# Side-chain replacements in a minibinder against a 4Fe-4S ferredoxin-type protein

Target, a 4Fe-4S ferredoxin-type domain-containing protein from Bacillota: MPTSITNKELIIKKEWCKGCGICVEFCPKEVLTINKGKVEIINLDVCTKCGLCELRCPDYAIFLGGKDNGKKS

Starting minibinder, 84 residues: QRYREFERLAGRPAEIFIFENGIIAIEIPEPFRGISEATAFIRRESGRDLLIIKYLRDGRIHALEFFSNSRDDALDRLRRFLRQ

Here is the predicted structure of the unmutated complex.
């Protein structure tokens, strides 16, 4: 299951989010919340990058995307 | 904010969630045709019912979208997807 987890980051496009809360309800690690009508990350450290939030977002507002940061330093 | 009901769609167990904002989410937990998990959504979009089918196959998430004339037509479209 470690397919590309280390190279992916959880991305939120709040401008696309309608605040439905489906991804929050189904996140098995409670990584997410709704704040001011939009999804937000509240506990990224426990995120397993499983992709379930992406599967359960009808607005494509949250997904695992490419990570290119040079944060190695 | 939502309620849950269980149905069978095309012979497959389905959990249906209806949210206060009017979105219907439909979980299809049993694998079929190489799909390990699927979630469908029905919502109002541009005066029509939009069916979105998101499914996990080969470690990737795929999405299909269909505009429908009614909720019942959207459900029929989902049943066809589940049968194939």
């Amino acid at each position: 299951m470690p397919t590309s987890i280390t190279n992916k980051e959880l991305i939120i496009k709040k401008e696309w989010c309608k605040g439905c809360g489906i991804c929050v309800e189904f996140c098995p690690k409670e990584v997410l919340t709704i704040n001011k009508g939009k999804v937000e990350i509240i506990n990224l450290d426990v995120c397993t990058k499983c992709g379930l939030c992406e599967l359960r977002c009808p607005d494509y507002a949250i997904f695992l995307g490419g990570k290119d940061n040079g944060k190695k330093s | 904010q939502r309620y849950r009901e269980f149905e069978r769609l095309a012979g497959r167990p389905a959990e249906i969630f209806i949210f206060e904002n009017g979105i219907i989410a439909i979980e299809i937990p049993e694998p079929f045709r190489g799909i390990s998990e699927a979630t469908a959504f029905i919502r109002r979009e541009s005066g029509r019912d939009l069916l979105i089918i998101k499914y996990l196959r080969d470690g990737r998430i795929h999405a299909l979208e269909f505009f429908s004339n009614s909720r019942d037509d959207a459900l029929d479209r989902l049943r066809r997807f589940l049968r194939q």

## The site

The site comprises target Ile22, Glu25, Phe26, Leu52, Glu54, Leu55 and Arg56 in helices, and target Cys20, Gly51 and Cys57 through Tyr60 in loops. The binder faces it with side chains from six β-strands. All structures and outcomes described here come from computation, not measurement.

Each candidate is made from, and compared with, the baseline, meaning the best design up to that point. Target residues are marked as such, and all others belong to the binder.

## The central strands and target Glu54 through Tyr60

Candidate 1 is Glu27→Tyr + Glu65→Ser. Glu27, on strand 3, forms a salt bridge with target Arg56, and Glu65, on strand 6, hydrogen-bonds to target Tyr60. The pair is expected to hurt. Tyr27 lies against target Arg56 and hydrogen-bonds to it, while Ser65 has no stable partner. Either the added bulk or the lost polar interactions could be responsible.

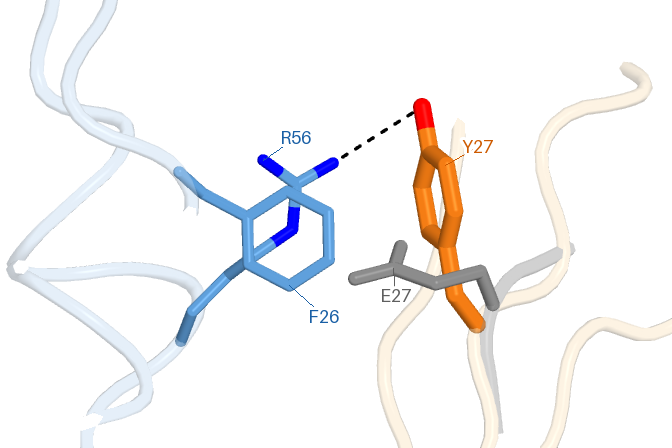
Glu27→Tyr beside target Phe26 and Arg56, with the old side chain in gray, the new one in orange and target residues in blue. The close-ups each come from a single predicted structure, whose polar contacts are dashed; the discussion ignores those that don't recur across predictions.

Candidate 2 is Glu37→Leu + Lys54→Leu. Glu37, on strand 4, rests on target Leu55 and pairs with target Arg56. Lys54, on strand 5, hydrogen-bonds to the backbone of target Glu54 and Cys57 and lies against target Leu55 and Tyr60. The result is computed to be strongly unfavorable. No reliable binding arrangement emerges, plausibly because leucine can supply neither polar interaction.

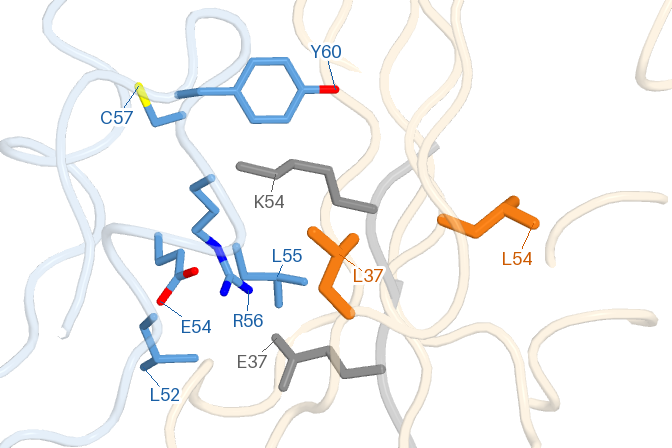
Lys54→Leu + Glu37→Leu, superimposed on the earlier design's pose, with target Leu52, Glu54, Leu55, Arg56, Cys57 and Tyr60.

Candidate 3, Glu27→Val + Ser68→Ala, replaces a salt-bridge partner of target Arg56 and a strand 6 serine with no lasting target contact. It is predicted to be advantageous and becomes the baseline. Val27 sits against target Phe26 and Arg56, and Thr39 gains hydrogen bonds to target Arg56 and the backbone of target Leu55. Since Ala68 remains unengaged, compact nonpolar packing at position 27 is the likelier explanation, although it is not tested alone.

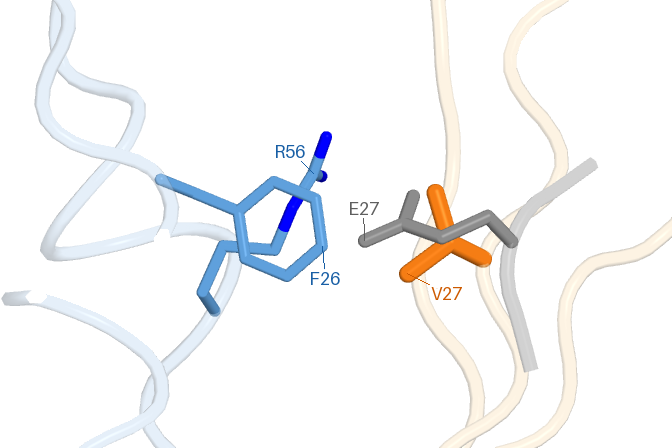
Glu27→Val with target Phe26 and Arg56.

Candidate 4, Val27→Asp + Glu37→Gly, alters the valine against target Phe26 and Arg56 and the glutamate against target Leu55 and Arg56. It is inferior by the score. Asp27 forms a salt bridge with target Arg56, but Gly37 only grazes target Leu55, and Thr39 loses its backbone hydrogen bond. The relocated charge apparently cannot make up for the lost packing.

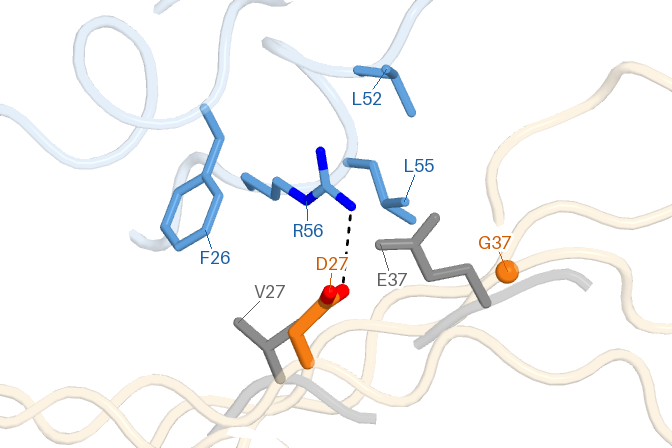
Val27→Asp + Glu37→Gly with target Phe26, Leu52, Leu55 and Arg56.

Candidate 5 is Arg4→Val + Lys54→Glu. Arg4, on strand 1, has no consistent partner in this baseline, whereas Lys54 bonds to the backbone of target Glu54 and Cys57. The combination is predicted to be severely damaging, and the binder cannot be placed with confidence. A carboxylate probably suits backbone carbonyls poorly, since it cannot donate hydrogen bonds to them.

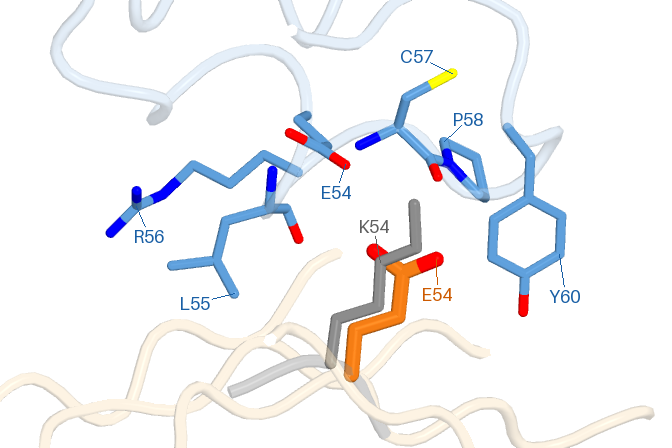
Lys54→Glu with target Glu54, Leu55, Arg56, Cys57, Pro58 and Tyr60.

Candidate 6, Phe19→Met + Lys54→His, changes the same backbone-binding lysine and a strand 2 ring that touches target Ile22. It is far inferior by the score. Met19 meets target Cys20 and Ile22, and His54 bonds to target Tyr60 and the backbone of target Leu55. Arg4 gains a salt bridge to target Glu25, while Ala63 leaves target Tyr60. Histidine may be too short to reach the lysine's backbone partners.

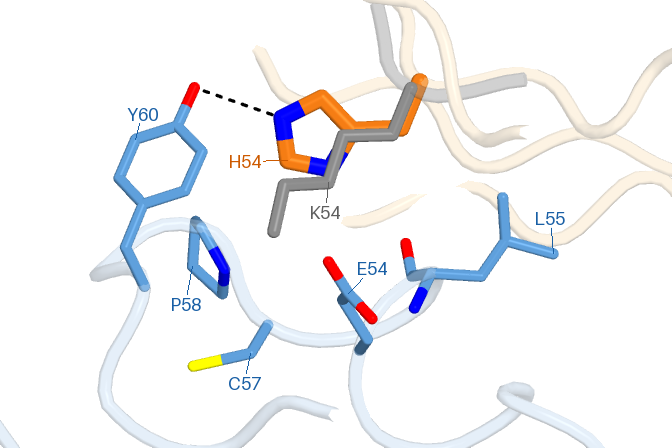
Lys54→His with target Glu54, Leu55, Cys57, Pro58 and Tyr60.

## The surface around target Ile22, Phe26 and Pro58

Candidate 7 is Phe17→Leu + Pro29→Arg. Phe17, on strand 2, leans on target Phe26, and Pro29 lies in a loop without a regular target contact. The pair is computed to be favorable and is carried forward. Leu17 only brushes target Ile22 and Phe26, and Arg4 gains a salt bridge with target Glu25. However, Arg29 sits near target Arg56 and Glu15 near target Glu25, both like-charge pairings. These contacts do not readily explain the gain.

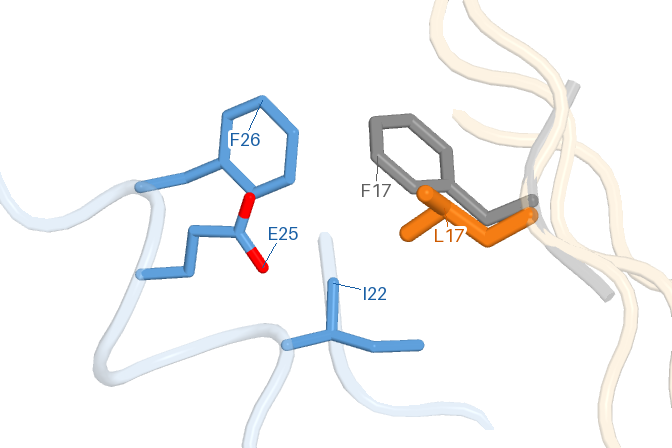
Phe17→Leu with target Ile22, Glu25 and Phe26.

Candidate 8 is Ala25→Arg + Phe41→Met. Ala25, on strand 3, lightly touches target Ile22, while Phe41, on strand 4, covers target Arg56, Cys57 and Pro58. The replacements are expected to hurt badly and yield no dependable model of the complex. Crowding by arginine, loss of the ring, or both may be the cause.

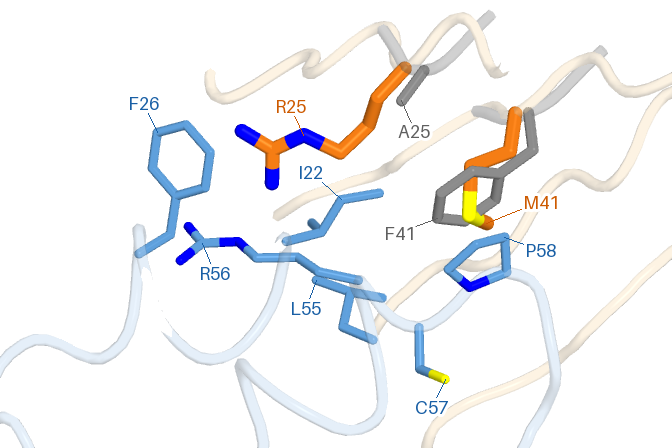
Phe41→Met + Ala25→Arg with target Ile22, Phe26, Leu55, Arg56, Cys57 and Pro58.

Candidate 9 is Ile23→Leu + Ala38→Met. Ile23, on strand 3, makes no sustained contact, and Ala38, on strand 4, skims target Leu55 and Arg56. Superior by the score, this candidate becomes the baseline. Leu23 now reaches target Pro58, while Met38 stays as marginal as the alanine. Leucine's different branching may fit the proline ring better, though a contribution from methionine cannot be excluded.

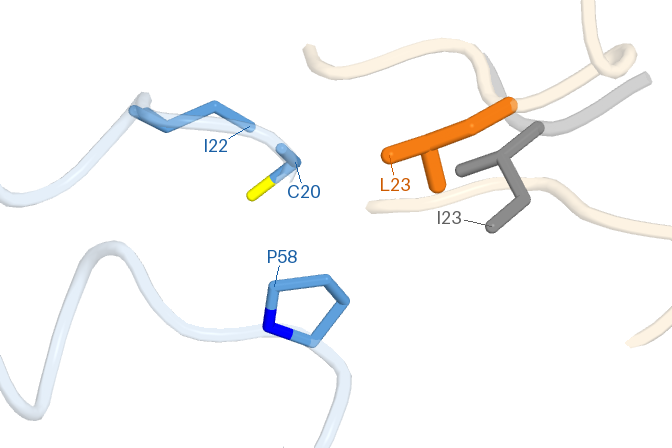
Ile23→Leu with target Cys20, Ile22 and Pro58.

Candidate 10 is Phe19→Leu + Val27→Tyr. In this baseline, Phe19 rests on target Cys20 and Ile22, and Val27 on target Phe26. The change is computed to be highly unfavorable. Leu19 scarcely reaches the ring's former partners. Tyr27 spreads over target Ile22, Phe26 and Arg56, while Glu15 and Leu17 lose their hold on target Phe26, suggesting that the larger side chain displaces its neighbors.

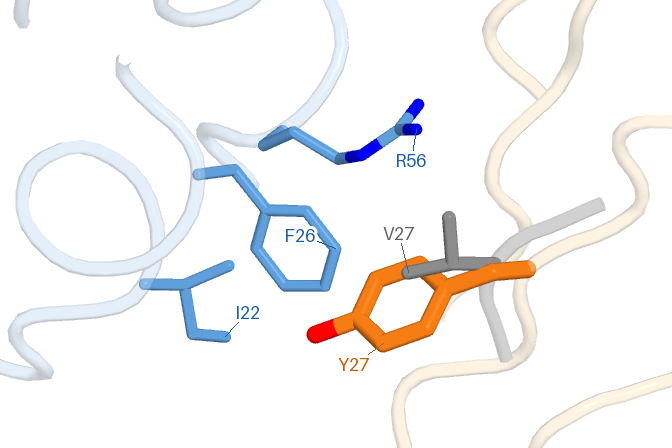
Val27→Tyr with target Ile22, Phe26 and Arg56.

## The target Cys57–Tyr60 loop and its surroundings

Candidate 11 is Phe41→Tyr + Ile61→Val. Phe41 covers target Arg56 through Pro58, and Ile61, on strand 6, contacts target Gly51, Glu54 and Leu55. The pair is predicted to be tolerated, with essentially no change, and the baseline stands. Tyr41 keeps the ring's packing and adds hydrogen bonds to the backbone of target Leu55, Arg56 and Cys57, while Val61 loses target Gly51. The new bonds may merely offset that loss or the cost of burying a hydroxyl.

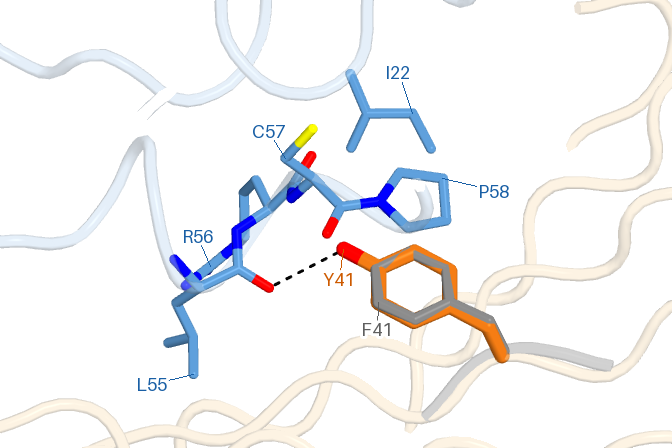
Phe41→Tyr with target Ile22, Leu55, Arg56, Cys57 and Pro58.

Candidate 12, Leu23→Gln + Lys54→Arg, replaces the leucine on target Pro58 and the lysine bonded to target Glu54 and Cys57. It is expected to hurt greatly. Arg54 retains the lysine's contacts and adds a hydrogen bond to target Tyr60, but Gln23 hardly meets target Pro58, and Thr39 loses its bond to target Arg56. Weaker nonpolar packing or an awkward fit of the broad guanidinium group could account for this.

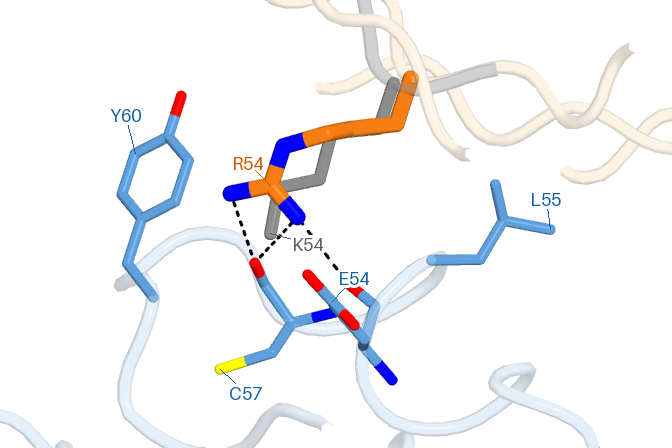
Lys54→Arg with target Glu54, Leu55, Cys57 and Tyr60.

Candidate 13, Phe41→Leu + Ile52→Leu, changes the ring over target Arg56 through Pro58 and a strand 5 residue that grazes target Pro58 and Tyr60. The outcome is computed to be unfavorable. Binder Leu52 settles against both of those residues, but Leu41 retains only target Pro58. Closer packing at position 52 seemingly cannot substitute for a broad aromatic face.

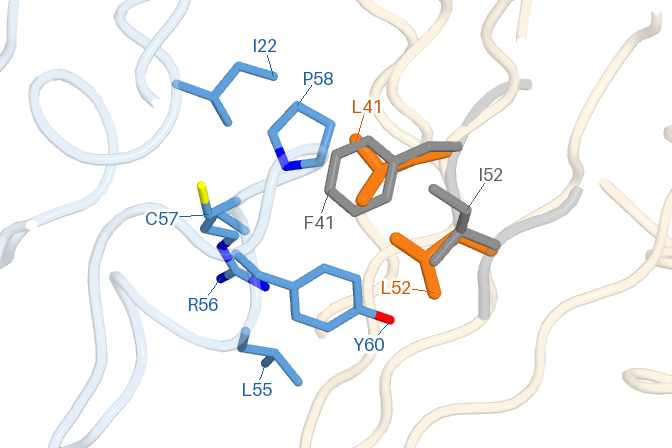
Phe41→Leu + Ile52→Leu with target Ile22, Leu55, Arg56, Cys57, Pro58 and Tyr60.

## Across the site, from target Cys20 to Tyr60

Candidate 14 is Phe19→Gly + Tyr55→Met. Phe19 lies on target Cys20 and Ile22, and binder Tyr55, on strand 5, just reaches target Leu55. The pair is predicted to be damaging. Met55 stays peripheral, Gly19 has no stable contact, and Leu17 loses target Ile22. Uncovering this nonpolar patch probably costs more than Arg2 recovers through a new bond to the backbone of target Cys20.

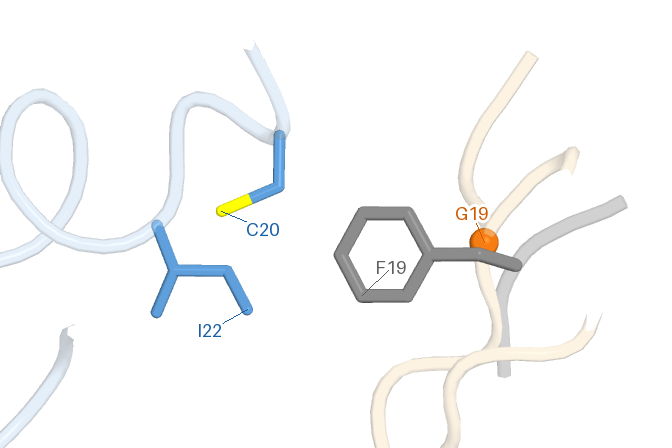
Phe19→Gly with target Cys20 and Ile22.

Candidate 15 is Arg43→Met + Lys54→Trp. Arg43, on strand 4, pairs with target Asp59 and bonds to the backbone of target Pro58, while Lys54 bonds to that of target Glu54 and Cys57. By the score, this candidate is far inferior. Met43 only brushes target Pro58, and Trp54 lies against target Leu55 and Tyr60 without hydrogen bonds. Nonpolar bulk appears to be a poor exchange for these polar interactions.

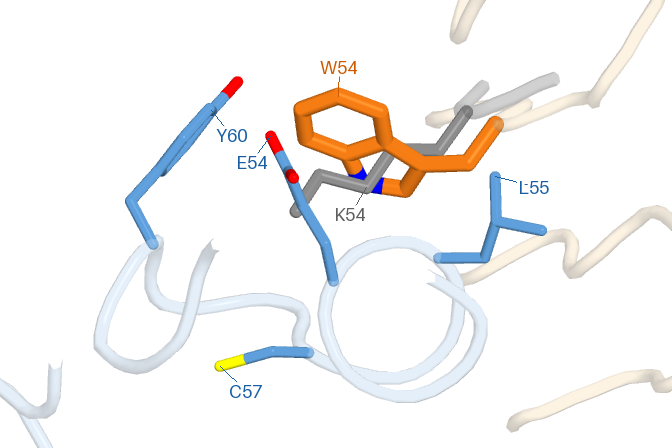
Lys54→Trp with target Glu54, Leu55, Cys57 and Tyr60.

Candidate 16, Glu37→Tyr + Ala63→Ile, replaces the glutamate paired with target Arg56 and a strand 6 alanine against target Tyr60. It is expected to hurt. Tyr37 contacts target Leu52 instead, and Ile63 stays on target Tyr60. The lost salt bridge is a plausible cause, though bulk at position 63 may also matter.

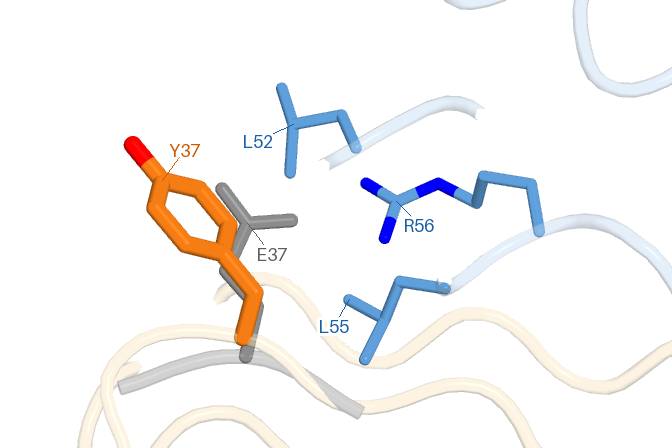
Glu37→Tyr with target Leu52, Leu55 and Arg56.

Candidate 17, Phe19→Gly + Ile52→Leu, changes the ring on target Cys20 and Ile22 and the isoleucine skimming target Pro58 and Tyr60. It is computed to be unfavorable. Binder Leu52 again packs more closely, and Arg2 gains bonds to the backbone of target Cys20 and Gly21, but neither Gly19 nor Leu17 holds target Ile22. The resemblance to candidate 14 points toward the missing ring.

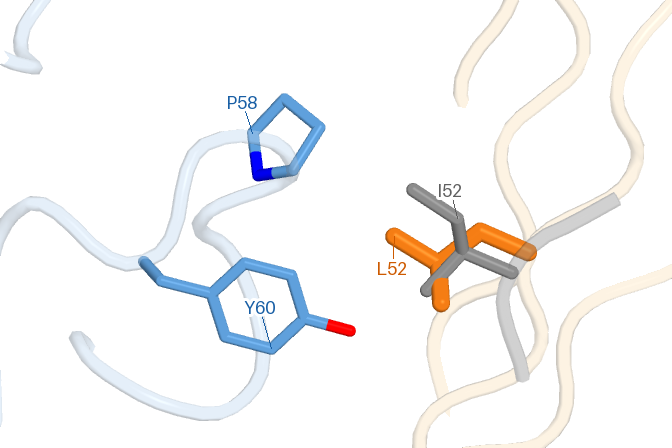
Ile52→Leu with target Pro58 and Tyr60.

Candidate 18, Glu37→Tyr + Phe41→Ile, alters the salt-bridge partner of target Arg56 and the ring spanning target Arg56 through Pro58. It is predicted to be very damaging. Tyr37 meets target Leu52, and Ile41 keeps only target Pro58. Neither position now engages target Arg56, which may explain the larger penalty than in candidate 16.

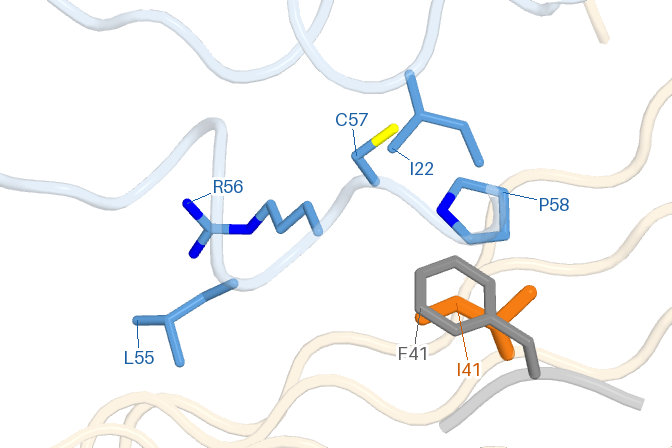
Phe41→Ile with target Ile22, Leu55, Arg56, Cys57 and Pro58.

## The whole interface

The best design overall is candidate 9: QRYREFERLAGRPAEILIFENGLIAIVIREPFRGISEMTAFIRRESGRDLLIIKYLRDGRIHALEFFANSRDDALDRLRRFLRQ

It carries Phe17→Leu + Ile23→Leu + Glu27→Val + Pro29→Arg + Ala38→Met + Ser68→Ala. It is far superior to the starting design by the score, and its interface is predicted with confidence.

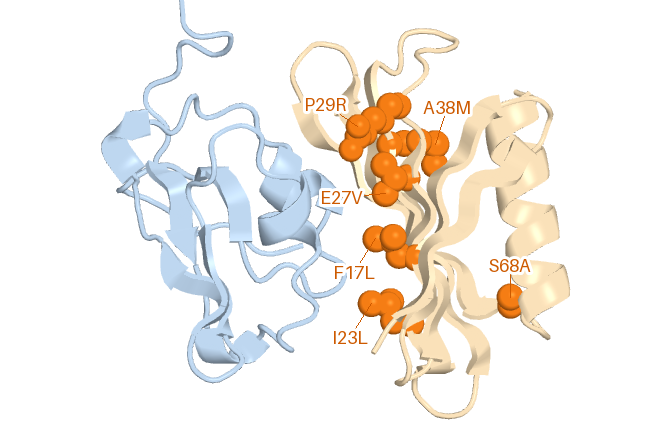
The final complex, with the target in pale blue, the binder in pale orange and side chains that differ from the start as orange spheres.

Because replacements always come in pairs, preferences at single positions are inferences. At the center of the site, the predictions favor lysine at binder position 54, whose slender chain reaches the backbone of target Glu54 and Cys57. Every candidate replacing it fares far worse, even with arginine. They also favor an aromatic ring, phenylalanine or tyrosine, at position 41 over target Arg56 through Pro58.

Around this center, the preferred nonpolar residues are Phe19 on target Cys20 and Ile22, Leu23 on target Pro58, and a compact Val27 on target Phe26. The favored design also keeps polar partners: Glu37 and Thr39 for target Arg56, Arg43 for target Asp59, Glu65 for target Tyr60, and Arg2 and Arg4 for target Glu25.

The predictions argue against removing the rings at positions 19 and 41, placing an acid or tyrosine at position 27, and giving up Glu37 or Lys54, even in exchange for new contacts elsewhere.